Fitting a Helical Minibinder to a Pyruvate:Ferredoxin Oxidoreductase Core Domain

How can a small protein grip a surface where oily side chains sit among hydroxyls and charges? This site, on a pyruvate:ferredoxin oxidoreductase core domain-containing protein from Chloroflexota, spans a helix and the neighboring strand and loops. A binder must cover its nonpolar patches while leaving polar groups with partners or access to water.

Target sequence: MGIIASGSADPAVQEARDLLAKQGIKTDYLRIRSLPFDTEVEDFLKKHEQLVVLDINRDGQLNQLLTMTYPVYSEKTTSLAHLDGLPLNAKWVETHILSLVEVK

Starting binder, 76 residues: NIEDLSEEDREYYYVFAQVARIAVKKLLKKKGGSPDEIEEEVTKIVRRVMRRVGVPNPEEILELVVEVIRKLLEEQ

In silico complex, binder last:
């Protein structure tokens, strides 16, 4: 399971990864720091069979940019866009990752 | 009723409603299956994740989330 997020989601992702590891769920994490995307981004997309893109906005703008740039990986990618009125915290991230692991 | 939930339970409802929507979509695409089979599977996933996360009052929230699942499957 590979997690992609921007800097504003980083604290929530870091804490969620700790919680998931305690439950025996291994994750890999790529923090997007700048645009345009560098080769590290595509390498990360290639090496994971399942990917999650965390967006801090309901439009899923990071996922849209990734899909436009690297459309071949879109089928293994799930967009998780934050909903207005919910806190973007580790619980939100953990809950979604756990559910995706169960669904496959 | 969603308005009867505490603020904490309402937050769990919204997160798990979103979880359910994603799970229904993925299972319909991947497996097909009857609406009843998909409802049962998504309900089972939601209940299991609620337990792993430690949701304090899961049954009331689950009941509302199951209604979301049923509506999504009716729209198919």
């Amino acid at each position: 399971m590979g997690i992609i997020a921007s800097g504003s989601a980083d604290p929530a992702v870091q804490e969620a990864r700790d919680l998931l590891a305690k439950q025996g769920i291994k994750t890999d994490y790529l923090r997007i720091r700048s645009l345009p995307f560098d080769t590290e981004v595509e390498d990360f997309l290639k090496k994971h069979e399942q990917l999650v893109v965390l967006d801090i906005n309901r439009d899923g703008q990071l996922n849209q940019l990734l899909t436009m740039t690297y459309p071949v990986y879109s089928e293994k990618t799930t967009s998780l866009a934050h909903l207005d009125g919910l806190p973007l915290n580790a619980k939100w991230v953990e809950t979604h990752i756990l559910s995706l692991v169960e669904v496959k | 009723n969603i308005e009867d939930l505490s603020e904490e339970d309402r937050e769990y409802y919204y997160v798990f409603a979103q979880v359910a929507r994603i799970a229904v979509k993925k299972l319909l695409k991947k497996k097909g299956g009857s609406p009843d089979e998909i409802e049962e599977e998504v309900t089972k996933i939601v209940r299991r994740v609620m337990r792993r996360v430690g949701v304090p009052n899961p049954e009331e929230i689950l009941e509302l989330v199951v209604e979301v699942i049923r509506k999504l499957l009716e729209e198919q």

All structures and outcomes here are computed, with binding judged from a modelled interface and never measured. The binder meets the target with two helices. Each trial mutates the template, meaning the best binder so far, which is initially the starting design.

Trial 1. Binder Arg52, on the second helix, hydrogen-bonds to target Gln23, rests against Leu98 and forms a salt bridge with Glu102. What follows from mutating Arg52 to Lys?

Prediction: Computed binding is about unchanged, and the template stays. Lysine loses the hydrogen bond but keeps the other interactions, so a long, positive side chain seems sufficient here.

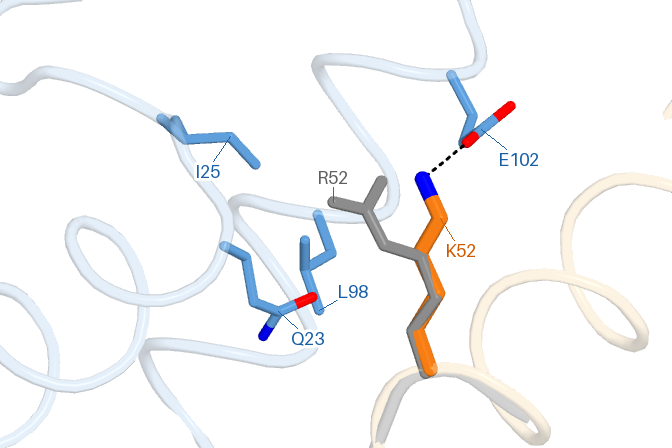
Arg52 to Lys near target Gln23, Leu98 and Glu102, with the old side chain gray, the new one orange and target residues blue. These views use one predicted model apiece and draw its polar contacts as dashes; the text goes by what most predictions agree on, which may be fewer bonds.

Trial 2. On the first helix, binder Tyr14 touches target Leu86, Phe16 touches Thr95, Val19 meets His96 and Ser99, and Lys30 hydrogen-bonds to the Lys104 backbone. How do Tyr14 to Gln, Phe16 to Leu, Val19 to Ser and Lys30 to Val fare together?

Prediction: The variant scores below the template. Gln14 and Leu16 keep their partners and Ser19 hydrogen-bonds to target His96, but Val30 makes no lasting contact. Reduced nonpolar coverage may be the cost, though no single mutation can be blamed.

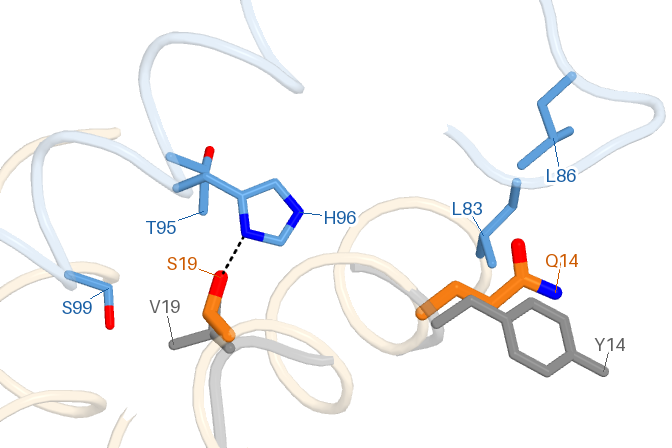
Val19 to Ser and Tyr14 to Gln, with target Leu86, Thr95, His96 and Ser99.

Trial 3. Binder Leu27, late in the first helix, lies against target Val103. What does Leu27 to His do?

Prediction: The design is far less likely to bind, by the model. Histidine only grazes Val103, and binder Lys26 no longer rests against target Thr78. A flat, polar ring probably fits this nonpolar spot poorly and disturbs its neighbor.

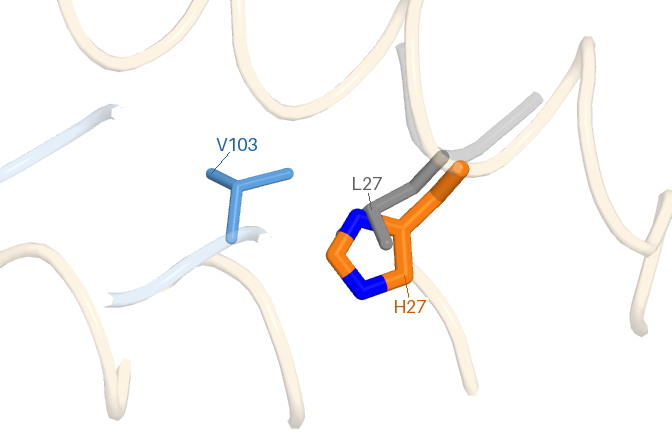
Leu27 to His beside target Val103.

Trial 4. Binder Gln18 touches target Leu83 and hydrogen-bonds to Trp92, His96 and the Ala81 backbone, while Lys26 reaches Thr78, Leu100 and Val103. Binder Ile45 meets target Glu102 and Val103, and Arg48 pairs with Glu102. What comes of Gln18 to Trp, Lys26 to Ser, Ile45 to Val and Arg48 to Tyr?

Prediction: Computed binding goes down sharply, and the model cannot place the binder reliably. Crowding by tryptophan and the removal of positive side chains are plausible causes, but they cannot be separated.

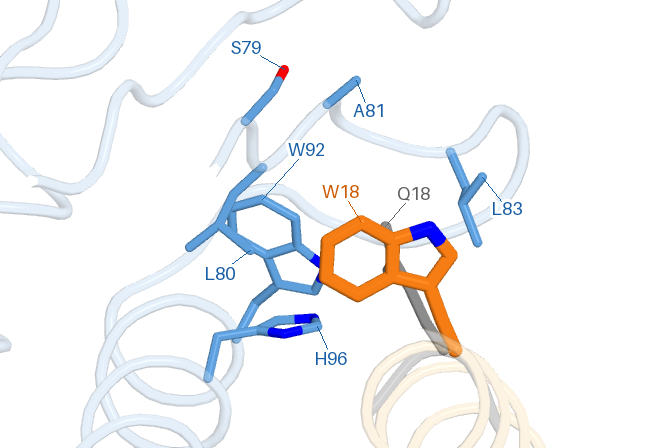
Gln18 to Trp near target Ala81, Leu83, Trp92 and His96, with the variant overlaid on the template's position.

Trial 5. Binder Glu11, on the first helix, touches target Leu86 and Pro87, and Val49, on the second, meets Thr95, Leu98 and Ser99. Binder Leu27 and Arg48 contact target Val103 and Glu102, respectively. What happens with Glu11 to Arg, Leu27 to Glu, Arg48 to Tyr and Val49 to Ile?

Prediction: This is a much poorer predicted binder, and it shifts on the target. Arg11 gains a hydrogen bond to the target's Pro87 backbone, but Glu27 loses Val103, Tyr48 cannot form the salt bridge, and Ile49 moves toward Glu102. Binder Gln18 also loses its bonds to target Ala81 and Trp92. The combined losses probably outweigh the gains.

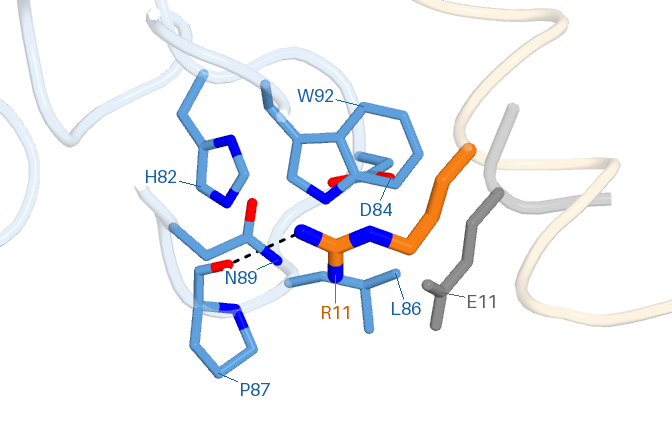
Glu11 to Arg among target Leu86, Pro87, Asn89 and Trp92.

Trial 6. Binder Glu11 lies along target loop residues Leu86 and Pro87. What is the effect of Glu11 to Val alone?

Prediction: Computed binding goes down. Valine keeps Leu86 but loses Pro87, suggesting that a short, nonpolar side chain covers this loop less well than glutamate.

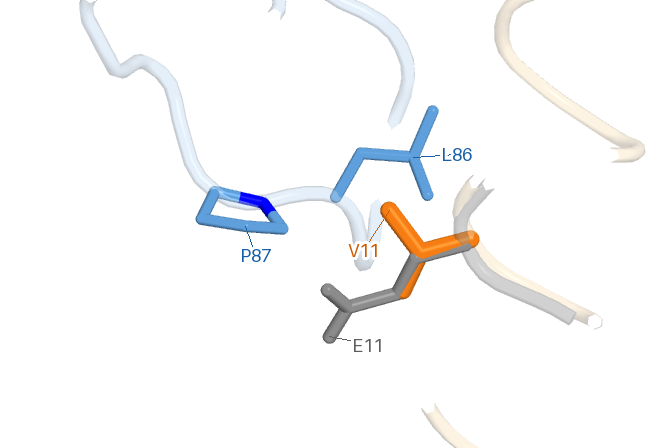
Glu11 to Val beside target Leu86 and Pro87.

Trial 7. Binder Tyr12, early in the first helix, leans on target Lys91. How does Tyr12 to Trp compare?

Prediction: It scores above the template and replaces it. Tryptophan only brushes target Lys91 and Thr95, while binder Lys26 loses its close fit to Thr78 and binder Arg52 loses its salt bridge. These contacts do not explain the gain.

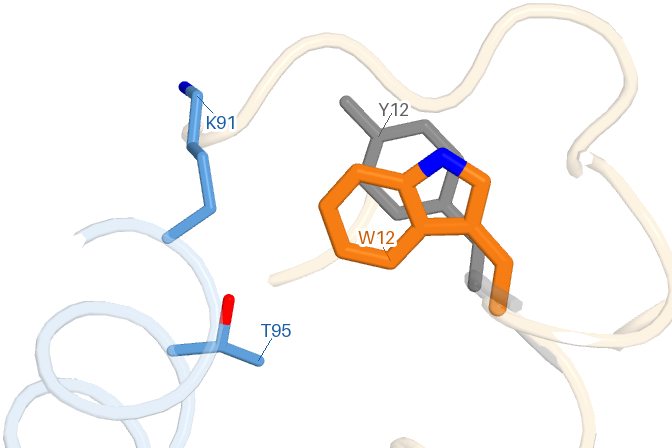
Tyr12 to Trp near target Lys91 and Thr95.

Trial 8. In the new template, binder Arg52 hydrogen-bonds to target Gln23 and touches Leu98. What does Arg52 to Lys do in this setting?

Prediction: The two score about level, so arginine stays. Lysine trades those contacts for a salt bridge with target Glu102, apparently an even exchange.

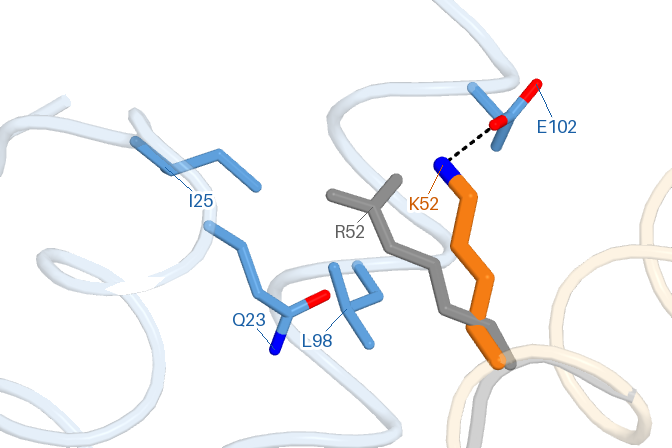
Arg52 to Lys with target Gln23, Ile25, Leu98 and Glu102.

Trial 9. Binder Val15, on the first helix, sits against target Trp92 and Thr95. What results from Val15 to Ile?

Prediction: The variant is a better predicted binder and becomes the template. Isoleucine keeps both partners and also reaches target Lys91, while binder Arg52 regains its salt bridge. The extra carbon probably fills spare room without displacing the existing contacts.

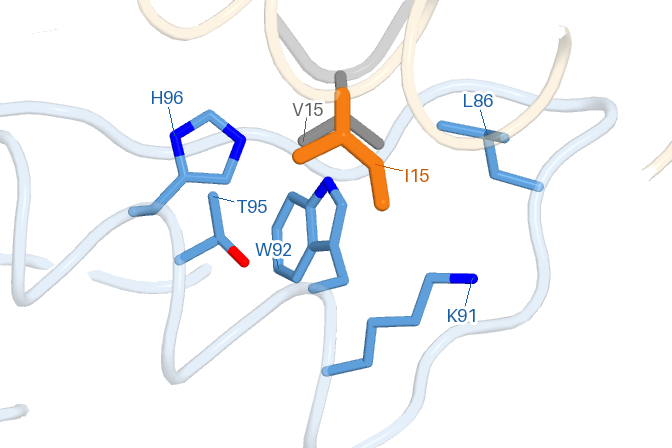
Val15 to Ile among target Lys91, Trp92 and Thr95.

Trial 10. Binder Glu11 now pairs with target Lys91 as well as touching the loop, and Phe16 meets Thr95. Binder Arg48 and Arg52 both pair with target Glu102. How does the design respond to Glu11 to Asp, Phe16 to Tyr, Arg48 to Pro and Arg52 to Ser?

Prediction: It scores far below the template, with no dependable bound arrangement. Both positive partners of Glu102 are gone, and proline may disrupt the second helix, although the individual effects are unknown.

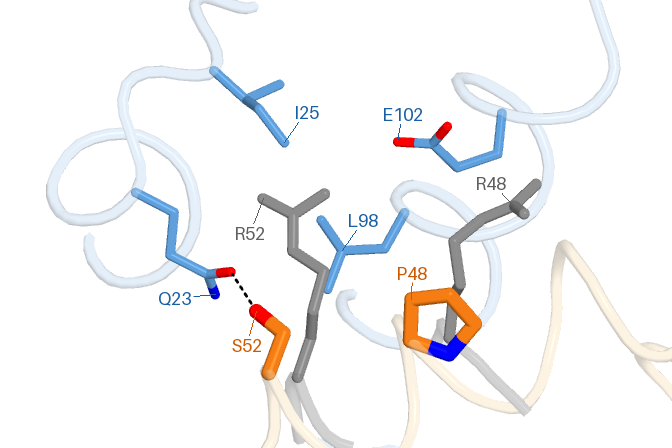
Arg52 to Ser and Arg48 to Pro near target Gln23, Leu98 and Glu102.

Trial 11. Binder Gln18 bonds to target Ala81, Trp92 and His96. Binder Ile22 only skims the area around target Leu80, Ala23 is marginally near Val103, and Val53 lightly brushes Glu94, Thr95 and Leu98. What do Gln18 to Ser, Ile22 to Val, Ala23 to Leu and Val53 to Lys produce?

Prediction: The design is more likely to bind, by the model, and all four mutations enter the template. Ser18 keeps only a hydrogen bond to target His96, Val22 settles against Leu80, and Leu23 meets Ser99. Lys53 lies along target Leu98 and forms a salt bridge with Glu94. Firmer contacts at once-loose positions may outweigh the losses, which include binder Leu27's contact with Val103 and Arg52's salt bridge, but the credit belongs to the set.

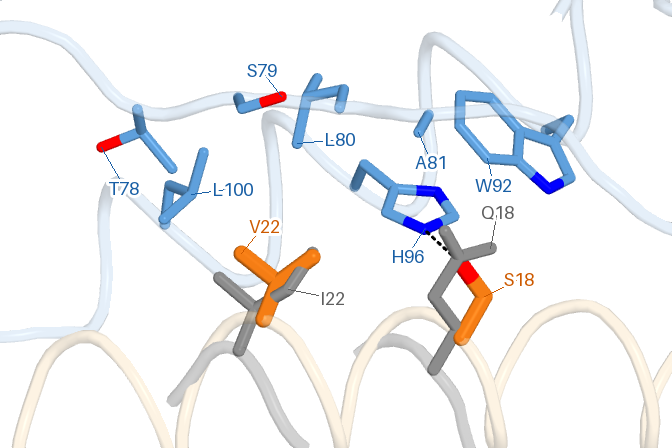
Gln18 to Ser and Ile22 to Val, with target Leu80, Ala81, Trp92 and His96.

Trial 12. Binder Val19, midway along the first helix, faces target Thr95 and His96. What is the outcome of Val19 to Tyr?

Prediction: Computed binding falls steeply. Tyrosine reaches target His96, Ser99 and Leu100 and adds hydrogen bonds, but binder Leu23 and Ile45 lose Ser99, and Lys26 loses Leu100. The large ring probably crowds its neighbors off the target.

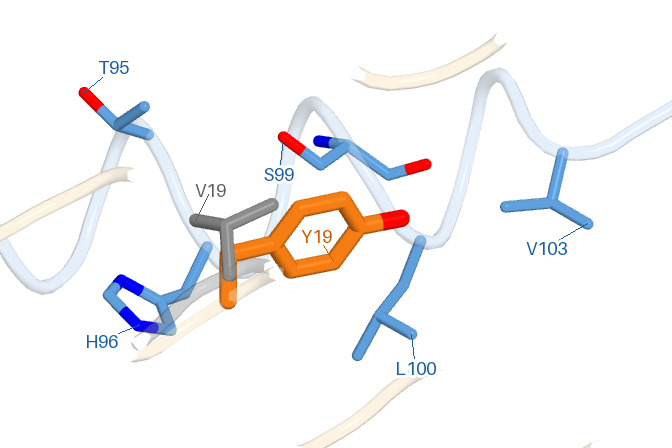
Val19 to Tyr against target Thr95, His96, Ser99 and Leu100.

Trial 13. Binder Glu41, on the second helix, has only glancing contact with target Lys104. What about Glu41 to Val?

Prediction: Computed binding holds roughly steady, and the template is kept. Valine has no persistent target partner, so the original contact likely contributes little.

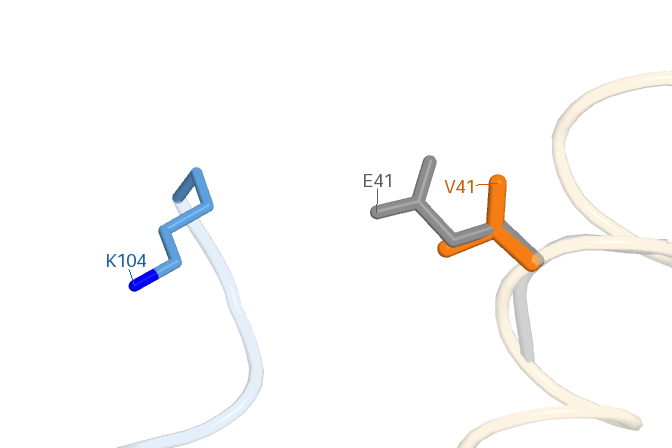
Glu41 to Val near target Lys104.

Trial 14. Binder Ile2 sits in a loop with no regular target contact, Trp12 now rests on target Lys91, Val19 meets Thr95 and His96, and Lys53 pairs with Glu94 beside Leu98. What follows from Ile2 to Val, Trp12 to Tyr, Val19 to Pro and Lys53 to Leu?

Prediction: The variant is much less likely to bind, by the model. Val2 and Tyr12 stay clear of the target, Pro19 keeps only His96, and Leu53 keeps only Leu98. Binder Glu11 also loses its salt bridge, though Arg52 regains one. A proline within the helix and the lost pairing with target Glu94 are both suspects.

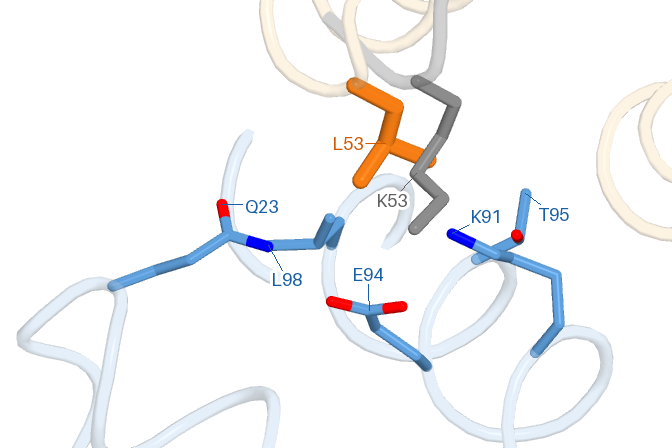
Lys53 to Leu near target Glu94, Thr95 and Leu98.

Trial 15. Binder Lys30, at the end of the first helix, hydrogen-bonds to the backbone of target Lys104. How does Lys30 to Arg fare?

Prediction: It scores about the same and is not adopted. Arginine makes only faint contact with Lys104, suggesting that this peripheral hydrogen bond is dispensable.

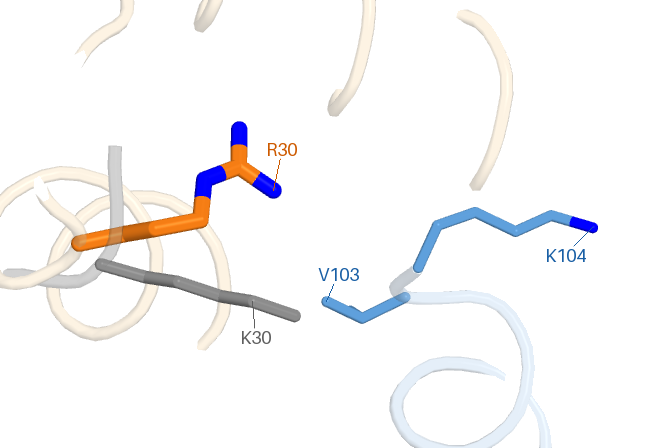
Lys30 to Arg beside target Val103 and Lys104.

Trial 16. Binder Ile38, on the second helix, makes no sustained target contact. What does Ile38 to Val do?

Prediction: The variant is a comparable predicted binder, and the template stands. Valine also stays off the target, so this conservative mutation probably leaves the interface alone.

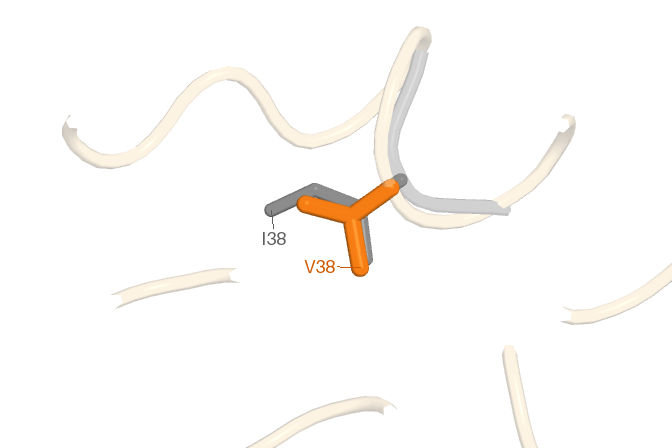
Ile38 to Val, with no target residue near enough to draw.

Trial 17. Binder Ile15 nestles against target Lys91, Trp92 and Thr95. What happens with Ile15 to Tyr?

Prediction: Computed binding goes down. Tyrosine keeps Lys91 and Trp92 and reaches Leu86, but gives up Thr95. Both valine and isoleucine touch Thr95, so a compact, branched shape appears to suit this spot better than a ring.

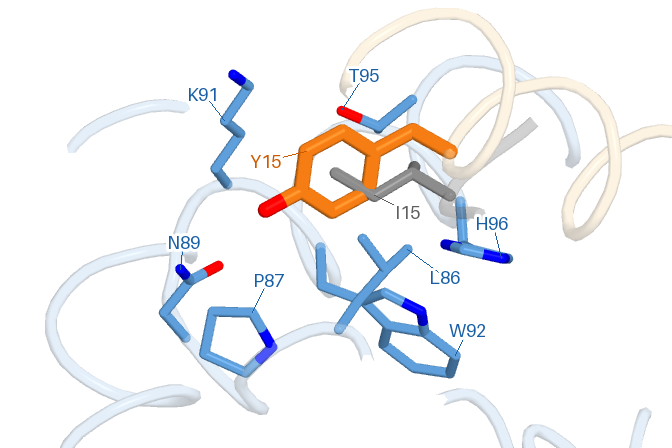
Ile15 to Tyr among target Leu86, Lys91, Trp92 and Thr95.

The best design is the template from trial 11, a far better predicted binder than the start, with a confidently modelled interface. It carries Tyr12 to Trp, Val15 to Ile, Gln18 to Ser, Ile22 to Val, Ala23 to Leu and Val53 to Lys.

Final binder: NIEDLSEEDREWYYIFASVARVLVKKLLKKKGGSPDEIEEEVTKIVRRVMRRKGVPNPEEILELVVEVIRKLLEEQ

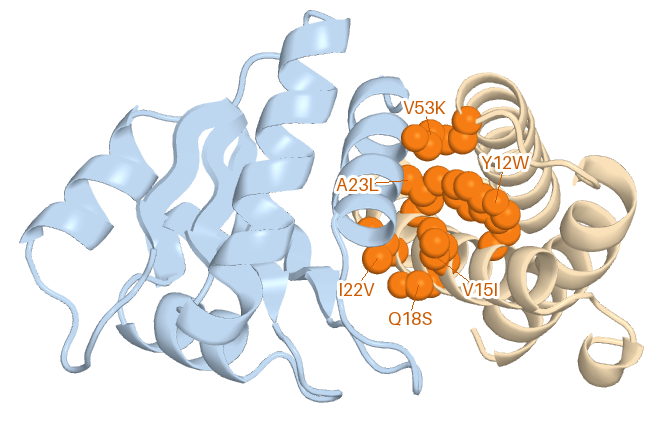
The final complex, with the target pale blue, the binder pale orange and side chains that differ from the start shown as orange spheres.

For this target, the predictions favor compact nonpolar side chains at the center of the interface: binder Ile15 against target Lys91, Trp92 and Thr95, and binder Val19 against Thr95 and His96. They also favor tryptophan at binder position 12, for unclear reasons, and leucine over histidine at 27. Binder Ser18, Val22, Leu23 and Lys53 are favored as a group, offering a small polar partner to target His96, nonpolar cover to Leu80 and Ser99, and a positive charge to Glu94.

Around that center, the favored design keeps binder Glu11 by target Leu86 and Lys91, Lys26 by Thr78, and Arg48 by Glu102, while the nonpolar Ile45 and Val49 cover target Ser99 and its neighbors. Binder position 52 accepts arginine or lysine, and the substitutions tried singly at 30, 38 and 41 matter little. The predictions argue against tyrosine at 15 or 19 and valine at 11. With less certainty, since these mutations come only in groups, they also discourage proline within either helix and the removal of the positive side chains facing the target's glutamates.